Biochemist: The target is 2-iminobutanoate/2-iminopropanoate deaminase: MKKCFYLSCAVVLLSATASFGQTAGTQPEKKIIKTDQAPLPVGPYSQGVLVDGFLFVAGQVGVNPQTRQLASQSFEAETDQVLKNLQAILKGAGMDFRHVVKTTIYLKDMGQFAKVNEVYGKYFTVEPPARETVQVSNLPSNANVEISVIAAMH

The starting minibinder is: SREEEIIAALKALAEGVEALAAKVNIKLTEELKRNAVGSYYIDMYYNGKEILWINERGYIVMSNGARSRVVTPDGVFEFYYEDHKLYVEEV

A model of the two together, with the target as the first chain:
Amino acid sequence: MKKCFYLSCAVVLLSATASFGQTAGTQPEKKIIKTDQAPLPVGPYSQGVLVDGFLFVAGQVGVNPQTRQLASQSFEAETDQVLKNLQAILKGAGMDFRHVVKTTIYLKDMGQFAKVNEVYGKYFTVEPPARETVQVSNLPSNANVEISVIAAMH
Amino acid sequence: SREEEIIAALKALAEGVEALAAKVNIKLTEELKRNAVGSYYIDMYYNGKEILWINERGYIVMSNGARSRVVTPDGVFEFYYEDHKLYVEEV
Repeated sequence: MKKCFYLSCAVVLLSATASFGQTAGTQPEKKIIKTDQAPLPVGPYSQGVLVDGFLFVAGQVGVNPQTRQLASQSFEAETDQVLKNLQAILKGAGMDFRHVVKTTIYLKDMGQFAKVNEVYGKYFTVEPPARETVQVSNLPSNANVEISVIAAMH
Repeated sequence: SREEEIIAALKALAEGVEALAAKVNIKLTEELKRNAVGSYYIDMYYNGKEILWINERGYIVMSNGARSRVVTPDGVFEFYYEDHKLYVEEV
């Protein structure tokens, strides 16, 4: 007998109109997103840049931020680590995968297309973003996959 | 204050999540945090592994894809969030 329970979540609308002082007609506010739950930058870039309601996320490879090693047990494990790293950066901006509007997937081997789709699909389950997938000759950290995303608050 | 109201609402929802998990003998722990844009959220853990988090608007996000899998002595369960309902389901 299979158990299934649920909680109806009464959303207390904690004022969606709580104004955080952005002035009209000036340059868009830019915020740098930083989290230790994704690999820290190893060069002159930010993990995420939030500007005008858009989050631009640096391309993520499958490096585990705690061990600092590529999750190399399998292509699927490496890809799952990429998505966890993306999730951490999104979370740092108060966002999640629902907010992602564009993804770019870089593969060293297009023969991995079906496998990347399998893992990716576990995270992008409803109204998936626009996407491109390209094969490249090399990636940082000897990675086999890299994914970058653009997210928007909506 | 506004801040105190947000934190109280988050903790109340986290208590509801703990009660749901308890129906299948899963004990969750929680940690209140603040993100880079100043919003509060609660992380919830089973045996030190993050299972889900709650944003300050009361939306619930699974921490490992669309479903968070929990292996317990009493069985294997998955948490997932759909249509403003958090489910726990034996798999």

Structural biologist: Every structure and binding outcome here is a computational prediction, and none comes from an assay.

Biochemist: Rate binder aspartate 43 to tyrosine as positive, negative or null for affinity.

Structural biologist: Strongly negative, most likely. Asp43, on the binder's second strand, forms a salt bridge with Lys91 on a target helix. Tyrosine is bulkier and uncharged, and the variant has no reliable predicted pose, which suggests that the charge pairing matters. The starting design remains the reference.

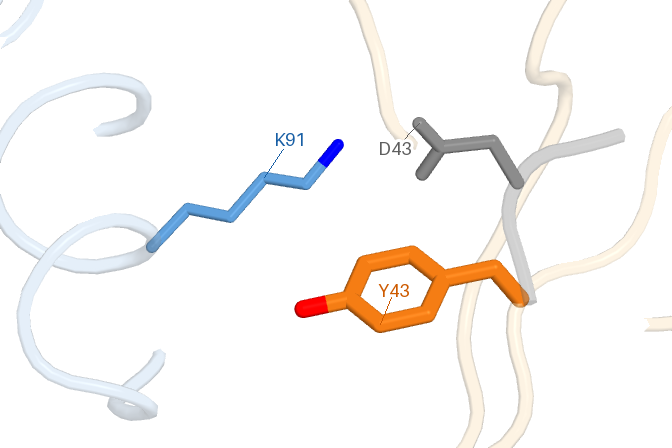
Aspartate 43 to tyrosine near target Lys91, with the old side chain gray, the new one orange and target residues blue. Here and below, any dashes link polar atoms that lie close in one sampled model; the description keeps to bonds found in a majority of the models.

Biochemist: Give me a call on lysine 33 to arginine, in the first strand: keep, cut or indifferent?

Structural biologist: Keep; predicted binding improves. Lys33 has no steady target contact, and arginine only grazes target Gln37. Elsewhere, binder Asn35 gains a hydrogen bond to the backbone of target Lys91, binder Asn64 gains one to target Lys84, and the backbone bond to target Gln87 passes from binder Met62 to Ser63. The benefit may therefore be indirect. This variant becomes the reference.

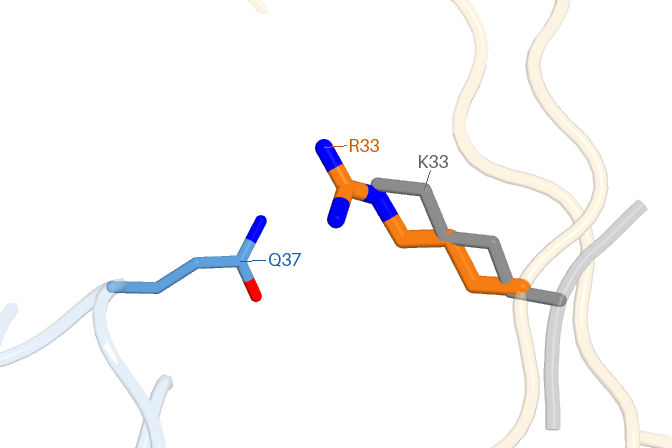
Lysine 33 to arginine, with target Gln37.

Biochemist: With lysine 23 to arginine and arginine 33 to asparagine, does the binder bind more tightly than the reference?

Structural biologist: No; predicted binding is far weaker. Lys23, in the binder's first helix, lies against target Phe5, while Arg33 brushes target Gln37. The variant has no dependable pose. Arginine might fit the ring less well, or asparagine might undo the earlier gain, but I cannot separate the two.

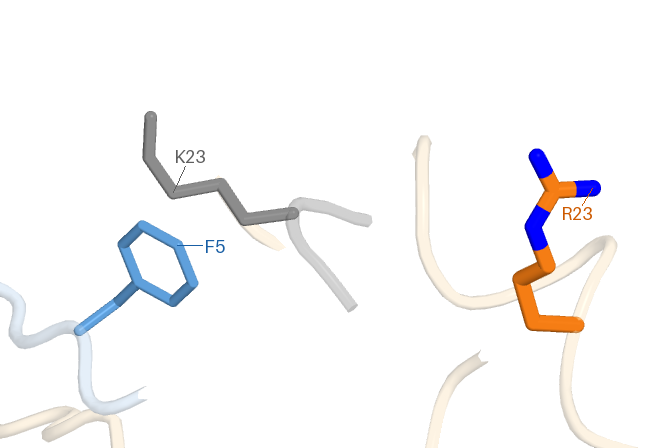
Lysine 23 to arginine beside target Phe5, with the variant laid onto the earlier pose.

Biochemist: What is the expected outcome of glycine 38 to asparagine with methionine 62 to lysine?

Structural biologist: Probably much diminished binding. Gly38, in the second strand, has no steady target contact, and Met62, in the fourth, only skims target Gln87. No convincing pose emerges, and such faint contacts do not explain why.

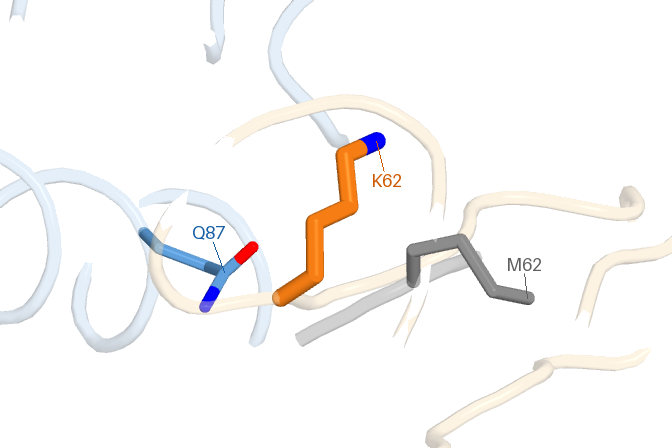
Methionine 62 to lysine near target Gln87, with the variant laid onto the earlier pose.

Biochemist: Would glycine 65 to glutamate likely compromise the binder's hold?

Structural biologist: Yes, severely, by prediction. Gly65 sits in a binder loop, lightly touching target Lys122 and Tyr123. Glutamate might seem a good partner for that lysine, yet the variant finds no trustworthy pose. Perhaps the loop needs glycine's small size or backbone freedom.

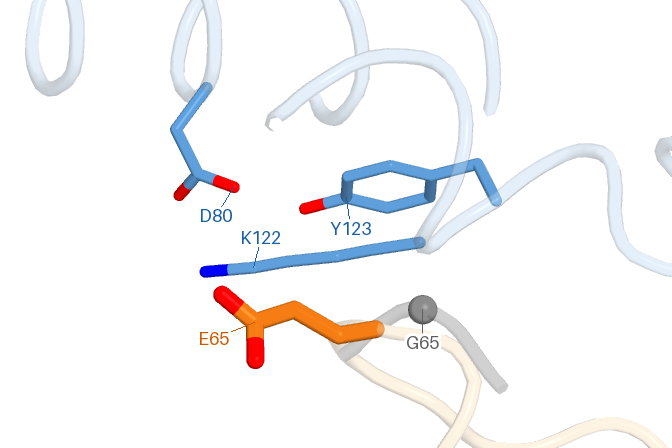
Glycine 65 to glutamate, with target Asp80, Lys122 and Tyr123.

Biochemist: How do you rate glutamate 89 to threonine, in the seventh strand?

Structural biologist: Null for affinity, most likely. Both side chains rest against target Cys4. Threonine adds a hydrogen bond to the backbone of target Lys3, and binder Ala66 picks up contact with target Thr125, but with no clear predicted benefit. The negative charge seems dispensable here. The reference keeps its glutamate.

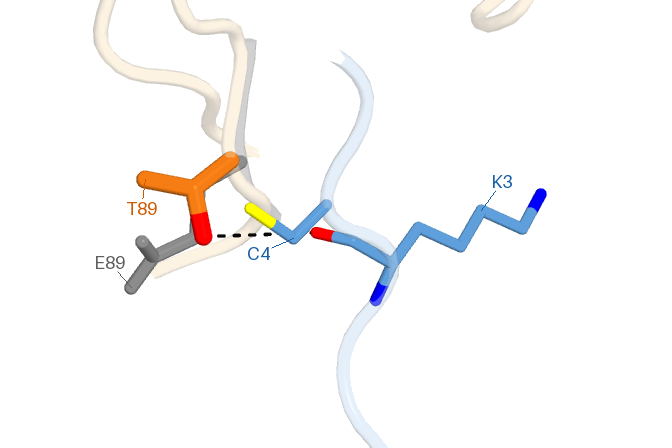
Glutamate 89 to threonine, with target Lys3 and Cys4.

Biochemist: Keep or cut tryptophan 53 to glutamine with lysine 85 to valine?

Structural biologist: Cut; predicted binding worsens sharply. Trp53, on the third strand, leans on target Lys91, and Lys85, on the seventh, on target Tyr6. Each contact can pair an aromatic ring with a lysine's long hydrocarbon stem. The variant has no reliable pose, and either loss could be responsible.

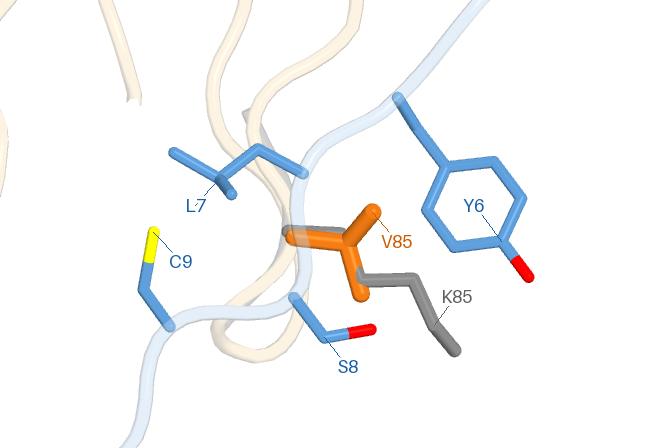
Lysine 85 to valine beside target Tyr6, Leu7, Ser8 and Cys9, with the variant laid onto the earlier pose.

Biochemist: Does alanine 66 to arginine with valine 88 to serine bind more tightly?

Structural biologist: No; it is predicted to bind far more weakly. In the binder loop, Arg66 retains the backbone hydrogen bond to target Lys122 and adds packing on target Thr125. In the seventh strand, Ser88 retains the backbone bond to target Phe5 but loses valine's packing against it. That lost hydrophobic contact is a plausible cause, though the arginine may contribute.

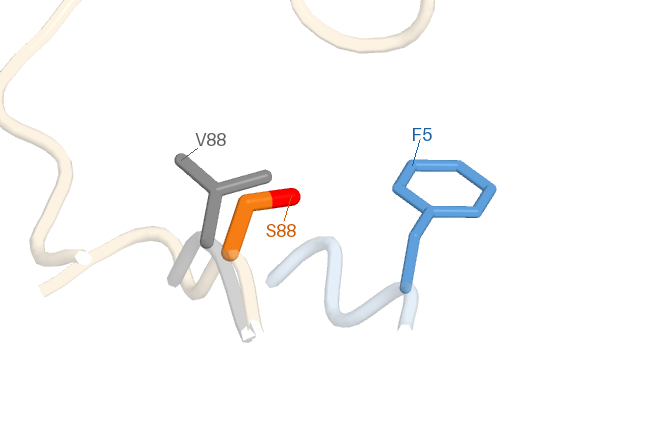
Valine 88 to serine, with target Phe5.

Biochemist: What do you expect from arginine 2 to lysine with tyrosine 41 to methionine?

Structural biologist: Probably a large drop in binding. In the reference, Arg2 in the first helix contacts target Ala16, and Tyr41 in the second strand lies against target Lys91. The substitutions preserve positive charge and hydrophobic bulk respectively, yet no credible pose results. I cannot tell which is responsible.

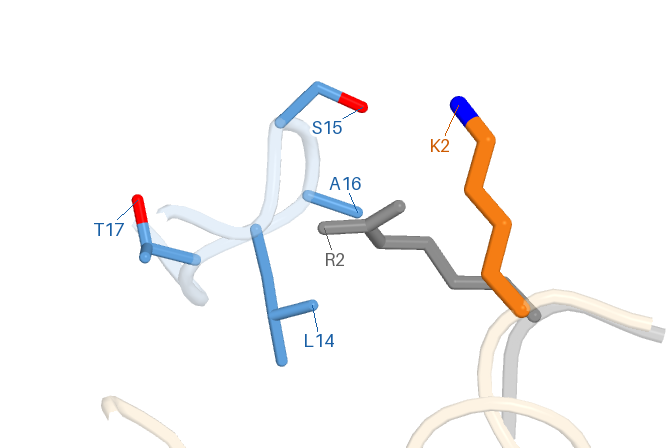
Arginine 2 to lysine near target Leu14, Ser15, Ala16 and Thr17, with the variant laid onto the earlier pose.

Biochemist: Would lysine 49 to glutamate with glycine 58 to asparagine compromise the hold?

Structural biologist: Unlikely; the hold would probably tighten. Neither original residue has a steady target contact. Now Glu49, on the third strand, just reaches target Lys84, and Asn58, on the fourth, packs against target Val12. Binder Asp43 also gains a hydrogen bond to target Gln37. Reversing the charge near a lysine may help, as may the added packing. Both substitutions enter the reference.

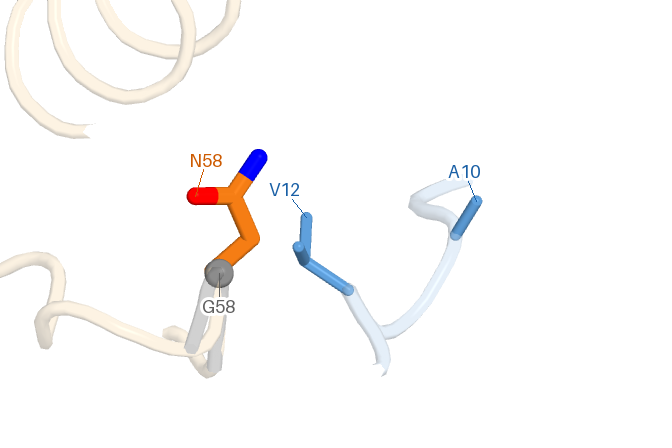
Glycine 58 to asparagine, with target Ala10 and Val12.

Biochemist: Rate glycine 16 to tyrosine with serine 63 to tryptophan.

Structural biologist: Strongly negative for affinity, most likely. Gly16, in the first helix, only grazes target Leu7, whereas tyrosine packs against target Leu7 and Cys9. In the loop, Trp63 keeps serine's backbone bond to target Gln87 and adds packing on target Gln87 and Ala88. Other contacts rearrange: binder Glu50 replaces Asp43 in bonding to target Gln37, Glu89 gains a salt bridge with target Lys2, and His84 loses its packing on target Val11. The big rings may strain the fit despite touching more of the target.

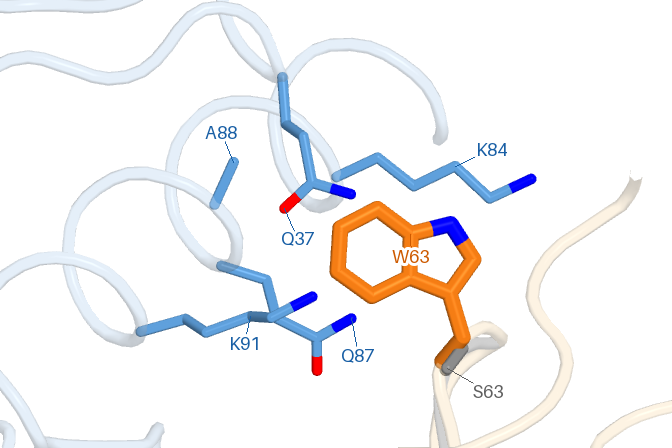
Serine 63 to tryptophan, with target Gln37, Lys84, Gln87, Ala88 and Lys91.

Biochemist: Your call on tyrosine 41 to asparagine with tyrosine 59 to glutamate?

Structural biologist: Keep; binding is predicted to improve. Tyr59, on the fourth strand, packs against target Arg98, and glutamate turns that into a salt bridge, although it sits near the like charge of target Asp96. Asn41 gives up tyrosine's hydrogen bond to target Gln37 and most of its contact with target Lys91. Binder Asp43 also loses its bond to Gln37, while binder Trp53 and Asn64 gain packing on target Gln87 and Lys84 respectively. The salt bridge is an appealing explanation, but it is not isolated. This pair joins the reference.

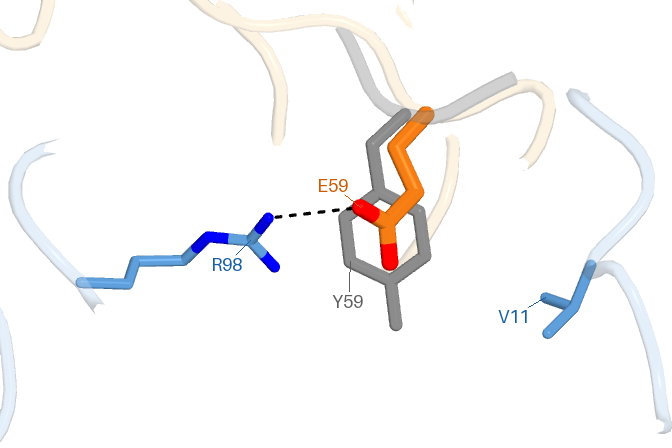
Tyrosine 59 to glutamate, with target Val11 and Arg98.

Biochemist: Does asparagine 58 to isoleucine with lysine 85 to valine tighten binding?

Structural biologist: No; predicted binding is much weaker, with no dependable pose. In the current reference, Asn58 only brushes target Val12, and Lys85 still lies against target Tyr6. Both variants carrying Val85 fare badly, which casts suspicion on it, but each has a second substitution.

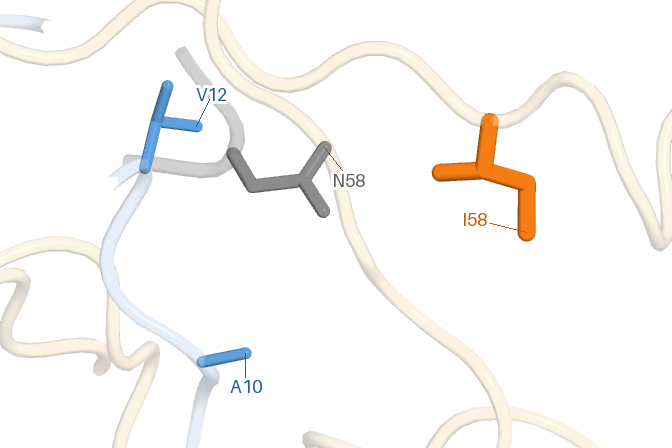
Asparagine 58 to isoleucine near target Ala10 and Val12, with the variant laid onto the earlier pose.

Biochemist: What is the expected outcome of valine 37 to phenylalanine with glutamate 59 to tyrosine?

Structural biologist: Probably greatly diminished binding. Val37, in a binder loop, touches target Lys31 and Ala93; phenylalanine instead reaches target Leu50, Gly53, Met95 and Met153. Nearby, binder Asn35 loses its bond to the backbone of target Lys91, and Ala36 its packing on target Ile33. Tyr59 trades the salt bridge with target Arg98 for packing. A displaced loop, the lost charge pair or both could explain the drop.

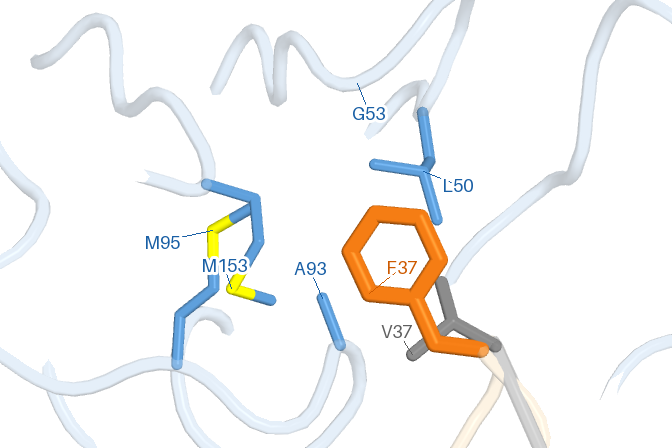
Valine 37 to phenylalanine among target Leu50, Gly53, Ala93, Met95 and Met153, with the old binder laid onto the new pose.

Biochemist: Would leucine 20 to phenylalanine with valine 88 to isoleucine compromise the hold?

Structural biologist: Yes, probably by a lot. Leu20, in the first helix, spans target Phe5, Tyr6 and Leu7, but phenylalanine contacts only Phe5. Ile88 loses valine's backbone bond and packing with Phe5, and merely skims target Lys3. The pose shifts, and binder Val24 loses Phe5 too. I infer that this hydrophobic cluster cannot take the combined extra bulk.

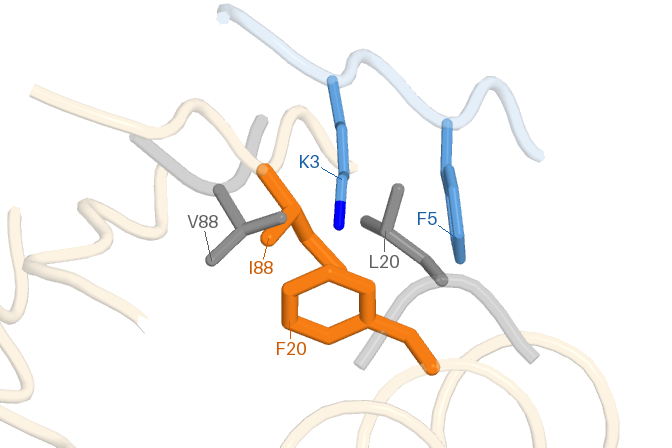
Leucine 20 to phenylalanine and valine 88 to isoleucine near target Lys3 and Phe5, with the old binder laid onto the new pose.

Biochemist: Is lysine 23 to isoleucine positive, negative or null for affinity?

Structural biologist: Strongly negative, most likely. Lys23 rests against target Phe5, and although isoleucine is more hydrophobic, the variant has no reliable pose. Lysine's slender chain or its amino group may suit that ring particularly well. The earlier arginine variant is consistent with this, though it also changed position 33.

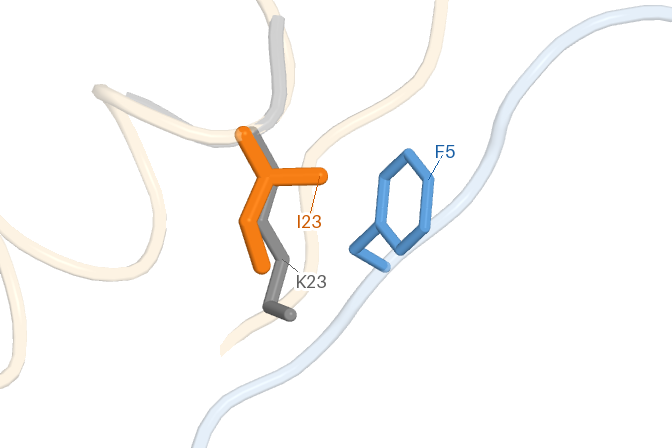
Lysine 23 to isoleucine beside target Phe5, with the variant laid onto the earlier pose.

Biochemist: Which design is best overall?

Structural biologist: The one carrying Arg33, Asn41, Glu49, Asn58 and Glu59. It is predicted to bind far better than the start, with a confidently modelled interface. Its sequence is: SREEEIIAALKALAEGVEALAAKVNIKLTEELRRNAVGSYNIDMYYNGEEILWINERNEIVMSNGARSRVVTPDGVFEFYYEDHKLYVEEV

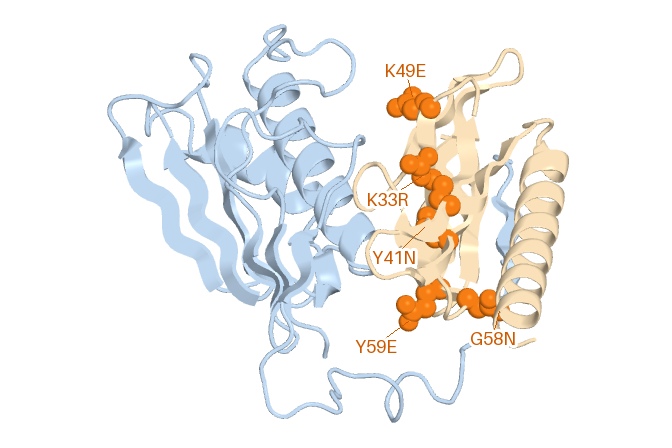
The final complex, with the target pale blue, the binder pale orange and the side chains that differ from the start as orange spheres.

Biochemist: What does this target want from a binder?

Structural biologist: The predictions favor backbone pairing of binder His84, Leu86, Val88 and Glu90 with the target stretch from Lys3 to Cys9. Around target Phe5, they favor the moderate bulk of binder Leu20, Val24 and Val88, together with Lys23. Binder Lys85 and Tyr87 cover target Tyr6, while position 89 accepts glutamate or threonine.

On the target's helical surface, they favor complementary charge: binder Asp43 and Glu50 at target Lys91, with binder Trp53 packed alongside, and probably binder Glu59 at target Arg98. Binder Asn35, Ala36, Ser63, Asn64 and Ala66 supply hydrogen bonds, and Arg33 seems to help indirectly.

They argue against trading Asp43 for tyrosine, Lys23 for isoleucine or Gly65 for glutamate. Less certainly, since those substitutions come in pairs, they disfavor shortening Lys85, making position 88 polar, or putting large rings at binder positions 16, 20, 37 and 63.